# Editing a minibinder for 6-carboxy-5,6,7,8-tetrahydropterin synthase

The target is 6-carboxy-5,6,7,8-tetrahydropterin synthase from Limosilactobacillus.

Target sequence: MENELYKLSFFVNASHMVNINGKLSSKHPHTFEIVCYIKSKGFVAFEEMENNINQILNQLNNHYLNELDAFKEKNPTLENISRLLFKVIGINLESIRCNLVRIEVSESPVRSFVIDNQK

Starting binder: MVNVDELTDEEVEKLYKEYIEFAKKNGIPVFEFGKSKSVREQLKFAIKQLIVDGYEKEVPKSLR

A model of the two together, with the target as the first chain:
């Protein structure tokens, strides 16, 4: 069975501090790349999907992630950022009859975390 | 969980306030959409978030 998906990429500028080996890093900025793989029911324009996803991403863009409500009890590690985005982008896409099948979140060109929920 | 499409606007406003109180009490993050979503749309998002996070049995009766 063929699996046809839309692929959309976004960039988010944000900063964070994370605990690494029992040691807090300094506050440092990243440009995160967010890649979403989306399945739609019927036709959905690229702009509609982009606007929907940006409703979530704009809440992170140009922010210090550690001060956000979403990260008050969980450190904004690459993995936790990815888990949050997969959940909330997925919920938001459902409003336009779309399903988030996979997300890839990169903190650099060589460091990424991937969540794939193909069932 | 409650079907938000069947609620009046007044009922939606009341339930959204109850959701905010529940989220605050339980340390549940609240996402704010400003003008991008109506209060009705924000309540729908919040209910789906609660389901995904496993809070269905812990929410006030009005939200169930």
């Amino acid at each position: 069975m063929e699996n046809e998906l839309y692929k959309l990429s976004f960039f988010v500028n944000a900063s964070h501090m994370v605990n690494i080996n029992g040691k807090l890093s300094s506050k440092h900025p990243h440009t995160f790349e967010i890649v979403c793989y989306i399945k739609s029911k019927g036709f959905v324009a690229f702009e509609e999907m982009e606007n929907n996803i940006n409703q979530i991403l704009n809440q992170l863009n140009n922010h210090y992630l550690n001060e956000l409500d979403a990260f008050k009890e969980k450190n904004p590690t690459l993995e936790n950022i990815s888990r949050l985005l997969f959940k909330v982008i997925g919920i938001n896409l459902e409003s336009i009859r779309c399903n988030l099948v996979r997300i890839e979140v990169s903190e650099s060109p060589v460091r990424s975390f991937v969540i794939d929920n193909q069932k | 969980m409650v079907n938000v499409d069947e609620l009046t606007d007044e009922e939606v406003e009341k339930l959204y306030k109850e959701y905010i109180e529940f989220a605050k009490k339980n340390g549940i993050p609240v996402f704010e959409f400003g003008k991008s979503k109506s209060v009705r749309e924000q309540l729908k998002f919040a209910i789906k978030q609660l389901i995904v996070d496993g809070y269905e049995k812990e929410v006030p009766k009005s939200l169930r």

Every structure here, and every gain, loss or tie, is computed rather than measured.

## K37N/F45M

What happens with K37N in the binder's loop and F45M in its second helix?

Result: Computed binding goes down sharply, and no reliable pose emerges. In the parent, K37 hydrogen-bonds to target Q55 and N92, while F45 rests against target I56, V88, I91 and N92. Asparagine's shorter reach or the missing ring could be responsible.

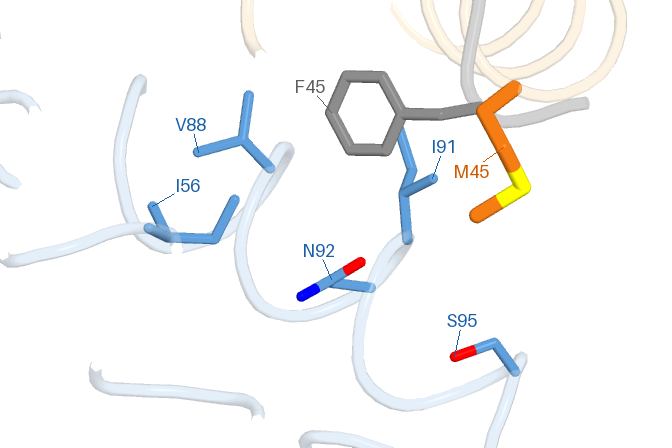
F45M near target I56, V88, I91 and N92, with the old side chain gray, the new one orange and target residues blue. Dashes in these pictures mark polar contacts in a single prediction; a bond that most other predictions lack is treated as absent in the text.

## G27L/K48R

How does the binder fare with leucine at loop position 27 and arginine at helix position 48?

Result: The modelled interaction gets stronger, and this variant becomes the parent. L27 grazes target E73, where glycine had no lasting contact. R48 keeps lysine's packing on target I91 and salt bridge to E94. Arginine's broader charged group may help, but neither edit can be credited alone.

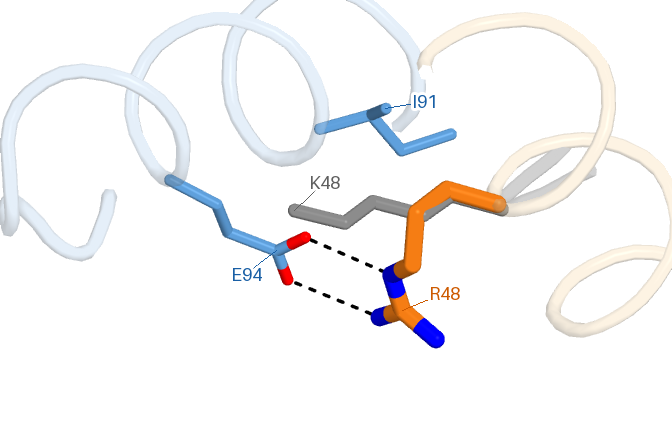
K48R beside target I91 and E94.

## K37G/R48K/D53E

What if loop residue 37 becomes glycine while two helix residues change without changing charge?

Result: The variant comes out far behind in the prediction, with no dependable pose. Glycine cannot make K37's side-chain hydrogen bonds, and the other edits may disturb the salt bridges to target E94 and K87.

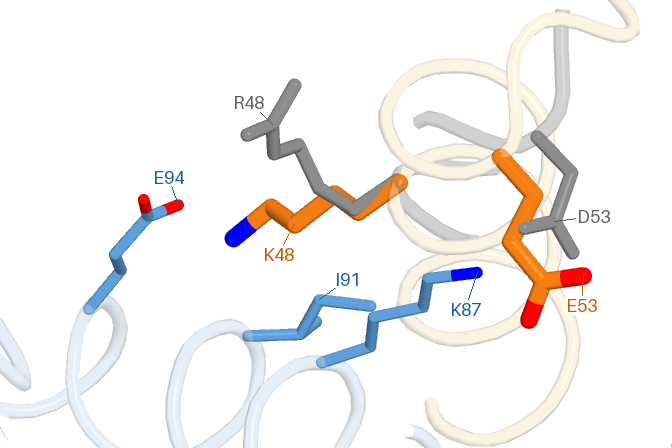
R48K/D53E near target K87, I91 and E94.

## F31L/F33H/R48M

What follows from replacing both loop phenylalanines and the helix arginine?

Result: Computed binding goes down steeply, leaving the pose uncertain. The parent's F31 lies against target Q59, L84 and V88, and F33 against Q55 and I56. Smaller or more polar replacements probably cover these surfaces poorly, and methionine cannot form the salt bridge to target E94.

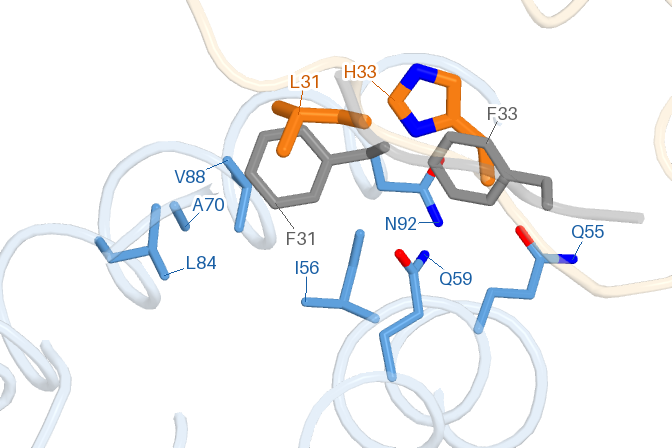
F31L/F33H laid onto the parent's pose, near target Q55, I56, Q59, L84 and V88.

## F31Y/S36T/F45M

How do F31Y and S36T in the loop combine with F45M in the helix?

Result: The modelled interaction gets much weaker. The binder sits differently, and none of the three positions holds a lasting contact. Altering F31 and F45 together may undo their shared grip around target V88.

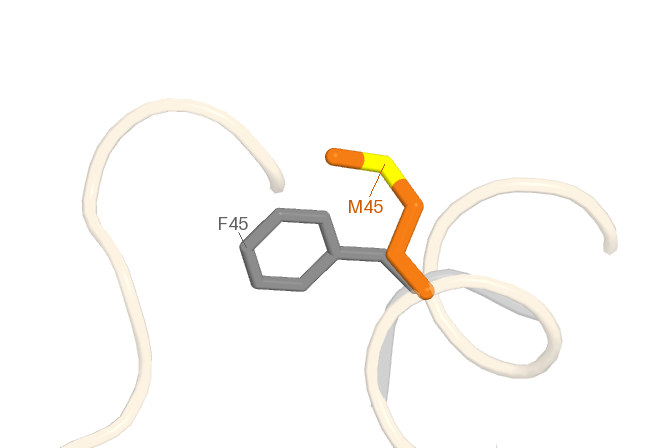
F45M with the old binder laid onto the new pose, and no target residue close enough to draw.

## K14E/L27G/P29F/F31Y

What comes of a charge reversal in the first helix plus three loop edits?

Result: This variant comes out behind in the prediction. Binder position 14 stays off the interface, and F29 meets target D69 and A70 as proline did. G27 loses the light touch on target E73, while Y31 keeps Q59 and V88 but loses L84. Its hydroxyl may suit that nonpolar spot poorly.

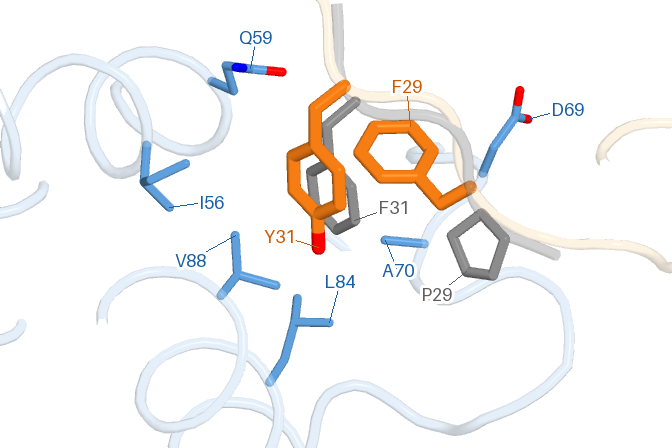
P29F/F31Y near target Q59, D69, A70, L84 and V88.

## V30M/E32Y

What do larger side chains do at loop positions 30 and 32?

Result: Computed binding goes down. Both positions keep their backbone hydrogen bonds, to target D69 and Q59 respectively, so the contacts do not explain the drop.

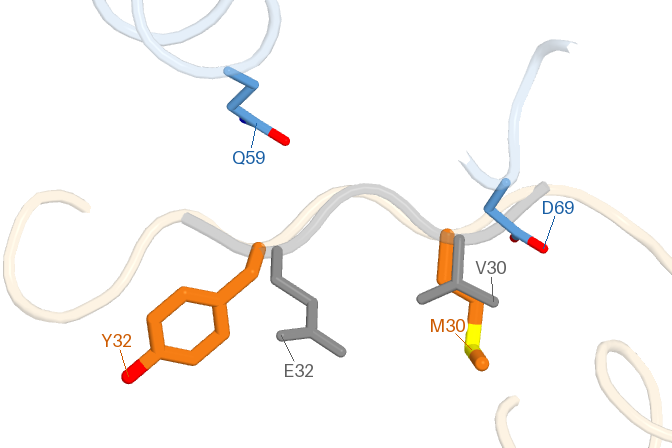
V30M/E32Y beside target Q59 and D69.

## E32Q/F45Y/D53I

What if the binder gives up acids at loop position 32 and helix position 53, and F45 gains a hydroxyl?

Result: The prediction puts this variant far behind, without a trustworthy pose. Isoleucine cannot form D53's salt bridge to target K87, and tyrosine may bring a polar group into the greasy patch of target I56, V88 and I91.

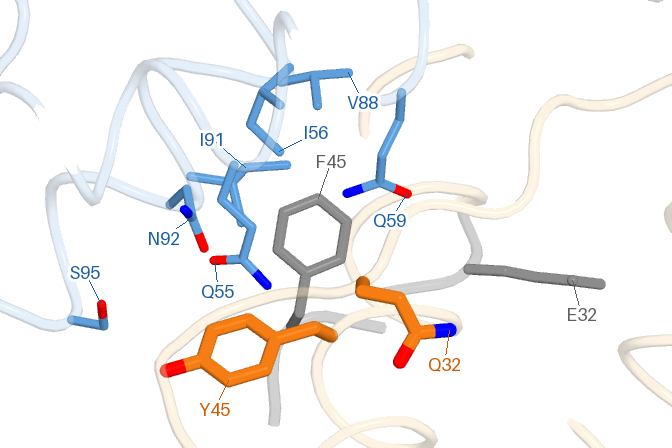
E32Q/F45Y near target I56, Q59, V88 and I91.

## E32Y/S36V/Q49F/D53S

How do two loop edits, E32Y and S36V, fare alongside Q49F and D53S in the helix?

Result: Computed binding goes up, making this the new parent. Glutamine 49 only brushed target I91, whereas F49 lies across L84, K87, V88 and I91. Y32 keeps its backbone bond to target Q59 and adds packing and a hydrogen bond with D69. V36 meets target Q55 as serine did.

Binder L27, P29 and F31 also gain packing on target E73, L84 and I56, respectively. The broader coverage plausibly outweighs losing the salt bridge to target K87 and binder K37's bond to Q55, though no edit is tested alone.

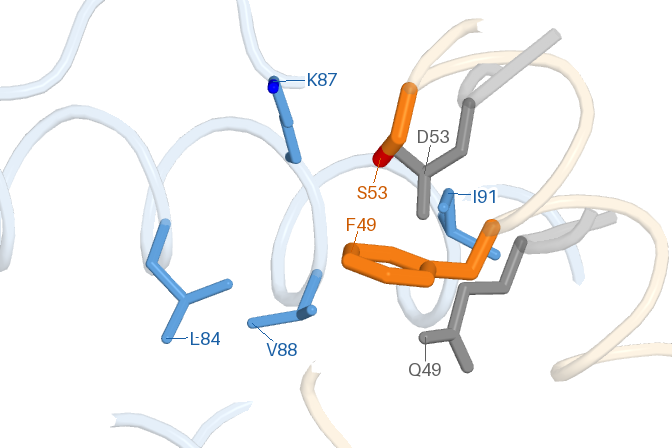
Q49F/D53S near target L84, K87, V88 and I91.

## P29Y/R48Y/S53E

What happens with tyrosines at loop position 29 and helix position 48, and glutamate at 53?

Result: The modelled interaction gets far weaker, and the pose is unresolved. The parent's compact P29 fits against target A70 and L84, where tyrosine may be crowded. Y48 also lacks the charge to pair with target E94.

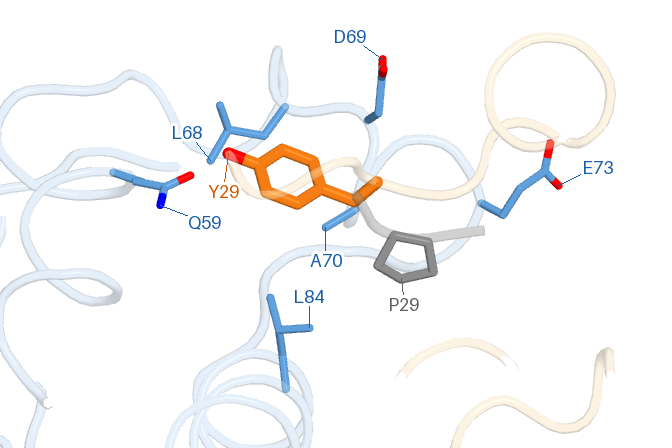
P29Y near target D69, A70, E73 and L84.

## R48I/S53N

What about isoleucine and asparagine at these two helix positions?

Result: Computed binding goes down heavily, with no reliable placement. S53 only skimmed target K87, so losing R48's salt bridge to target E94 seems the likelier cause.

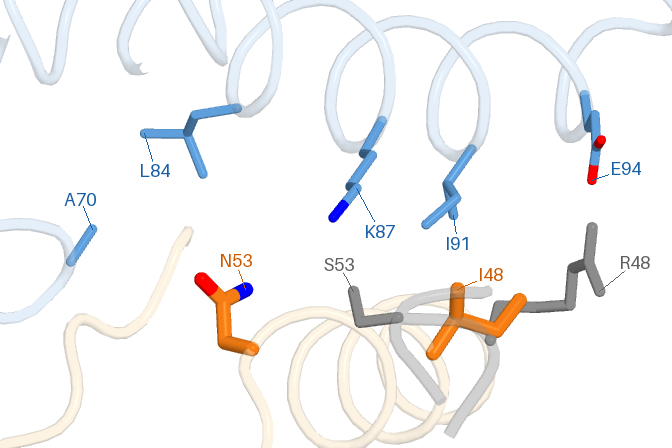
R48I/S53N near target K87, I91 and E94.

## F45L/Y55F

What if helix residue F45 becomes leucine and the binder's loop residue Y55 loses its hydroxyl?

Result: This pair comes out far behind in the prediction. L45 only grazes target I91, and binder F33 shifts from target Q55 toward V88, I91 and N92, perhaps filling the vacated space. F55 loses tyrosine's hydrogen bond to target E73, and binder Y32 loses its hold on D69.

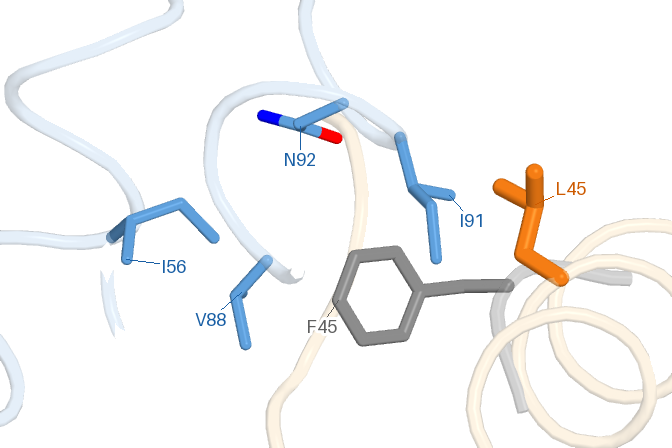
F45L near target I56, V88, I91 and N92.

## K24E/F31L/Y32I/R48L

How does the binder respond to a first-helix charge reversal, two aliphatic replacements in the loop and leucine at 48?

Result: The modelled interaction gets much weaker, and no pose is well supported. The edits remove F31's broadly packed ring, Y32's hydrogen-bonding hydroxyl and R48's charge. E24 might also repel target D69, which lysine lightly touched.

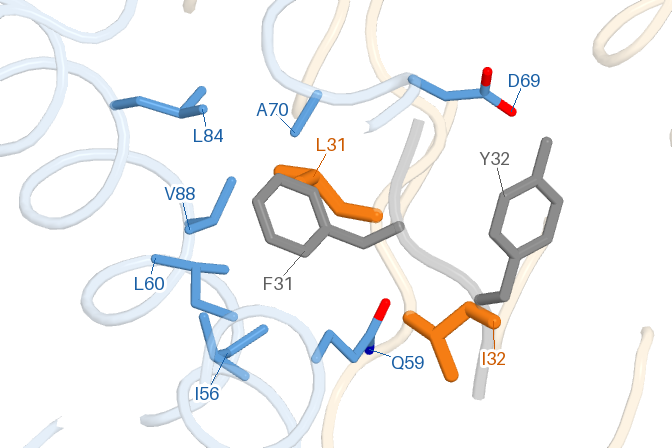
F31L/Y32I laid onto the parent's pose, near target I56, Q59, D69, L84 and V88.

## L27V/F31L/V52M

What do three hydrophobic swaps do, two in the loop and one in the helix?

Result: Computed binding goes down by a wide margin. V27 still meets target E73, but L31 loses A70 and L84, and M52 keeps I91 while losing K87. Binder P29 also leaves target L84. Shape appears to matter here as well as hydrophobicity.

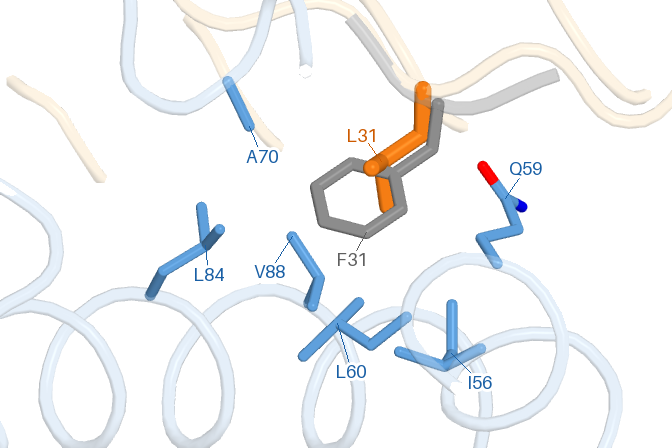
F31L near target I56, Q59, A70, L84 and V88.

## P29V/Y32L

What happens when the loop's proline and tyrosine become valine and leucine?

Result: In the prediction, the variant comes out far behind. V29 retains target A70 but not L84, and L32 keeps only the backbone bond to Q59. Binder F31 loses target A70, and binder Y55 its bond to E73. Proline's rigidity may help position the loop.

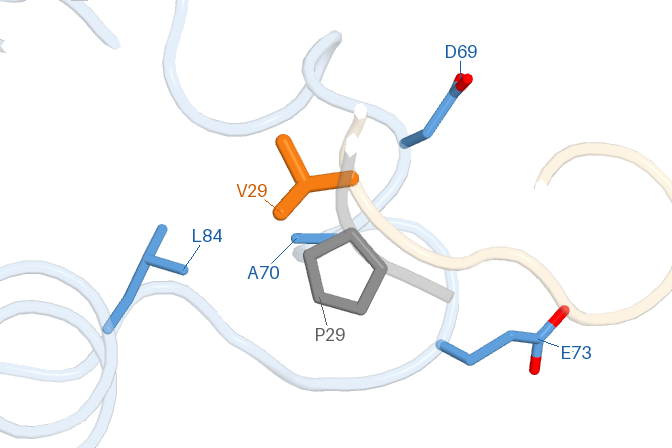
P29V near target D69, A70, E73 and L84.

## L27T/V30A

What is the effect of smaller side chains at loop positions 27 and 30?

Result: The modelled interaction gets weaker. Leucine rested on target E73, but T27 only skims K72 and E73. A30 touches target D69 and A70 as lightly as valine did. Binder P29 loses target L84 and F31 loses I56, suggesting a looser loop.

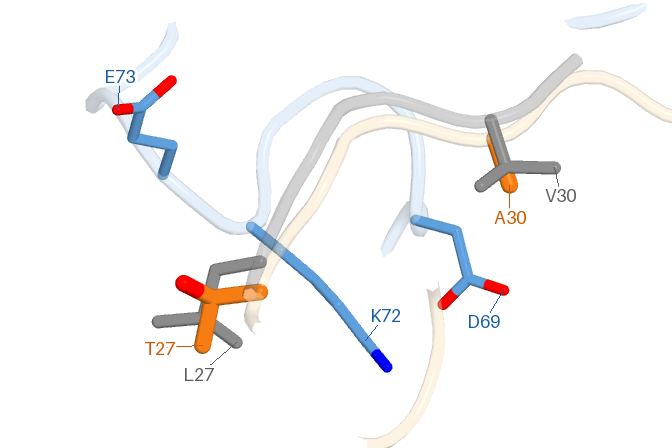
L27T/V30A near target D69, K72 and E73.

## V30M/E41D/V59A

How do the binder's loop edits V30M and V59A fare with E41D in the helix?

Result: The variant comes out ahead in the prediction and is kept. M30 still only brushes target D69 and A70, and the other two positions make no lasting contact. Binder F31 gains target L60, so any benefit may be indirect. V30M also appeared in a losing pair, so it earns no credit by itself.

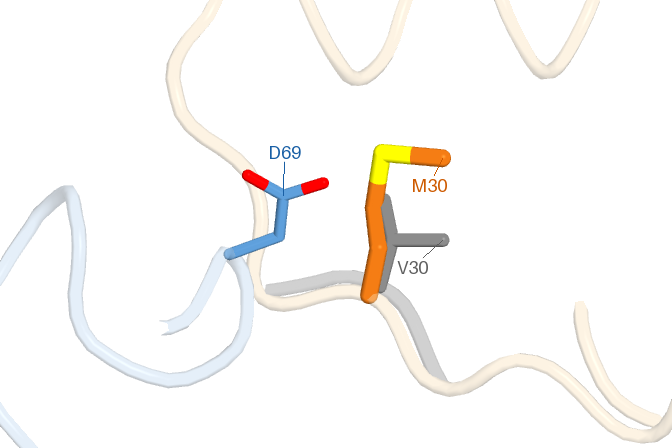
V30M beside target D69.

## What this target wants

The best design carries G27L/V30M/E32Y/S36V/E41D/K48R/Q49F/D53S/V59A. It comes out far ahead of the start in the prediction, with a confidently modelled interface.

Final binder: MVNVDELTDEEVEKLYKEYIEFAKKNLIPMFYFGKVKSVRDQLKFAIRFLIVSGYEKEAPKSLR

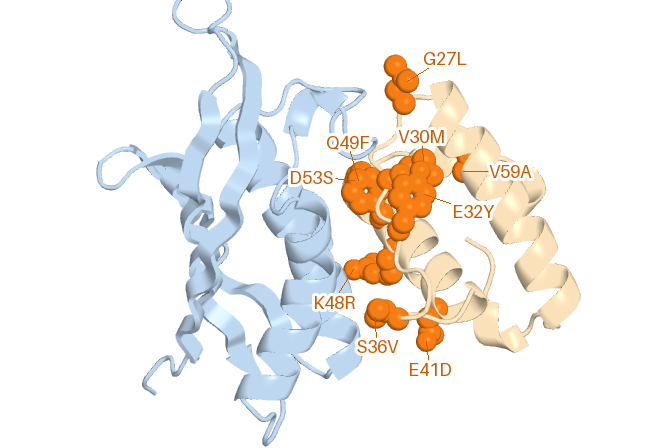
The whole final complex, with the target pale blue, the binder pale orange and side chains that differ from the start as orange spheres.

The predictions favor phenylalanines at binder positions 31, 45 and 49, covering the target's nonpolar patch of I56, L60, L84, V88 and I91. Binder F33, V36 and V52 extend the packing, with rigid P29 against target A70 and L84, and L27 against E73.

Around this patch, they favor long, positive side chains at binder 48 and 37, reaching target E94 and N92, and tyrosines at binder 32 and 55, hydrogen-bonding to D69 and E73. The salt bridge to target K87 appears dispensable, at least alongside F49.

They disfavor shrinking F31 or F45, adding a hydroxyl to either, replacing P29, shortening K37 or removing the charge at 48. Every variant combines edits, so these preferences remain inferences.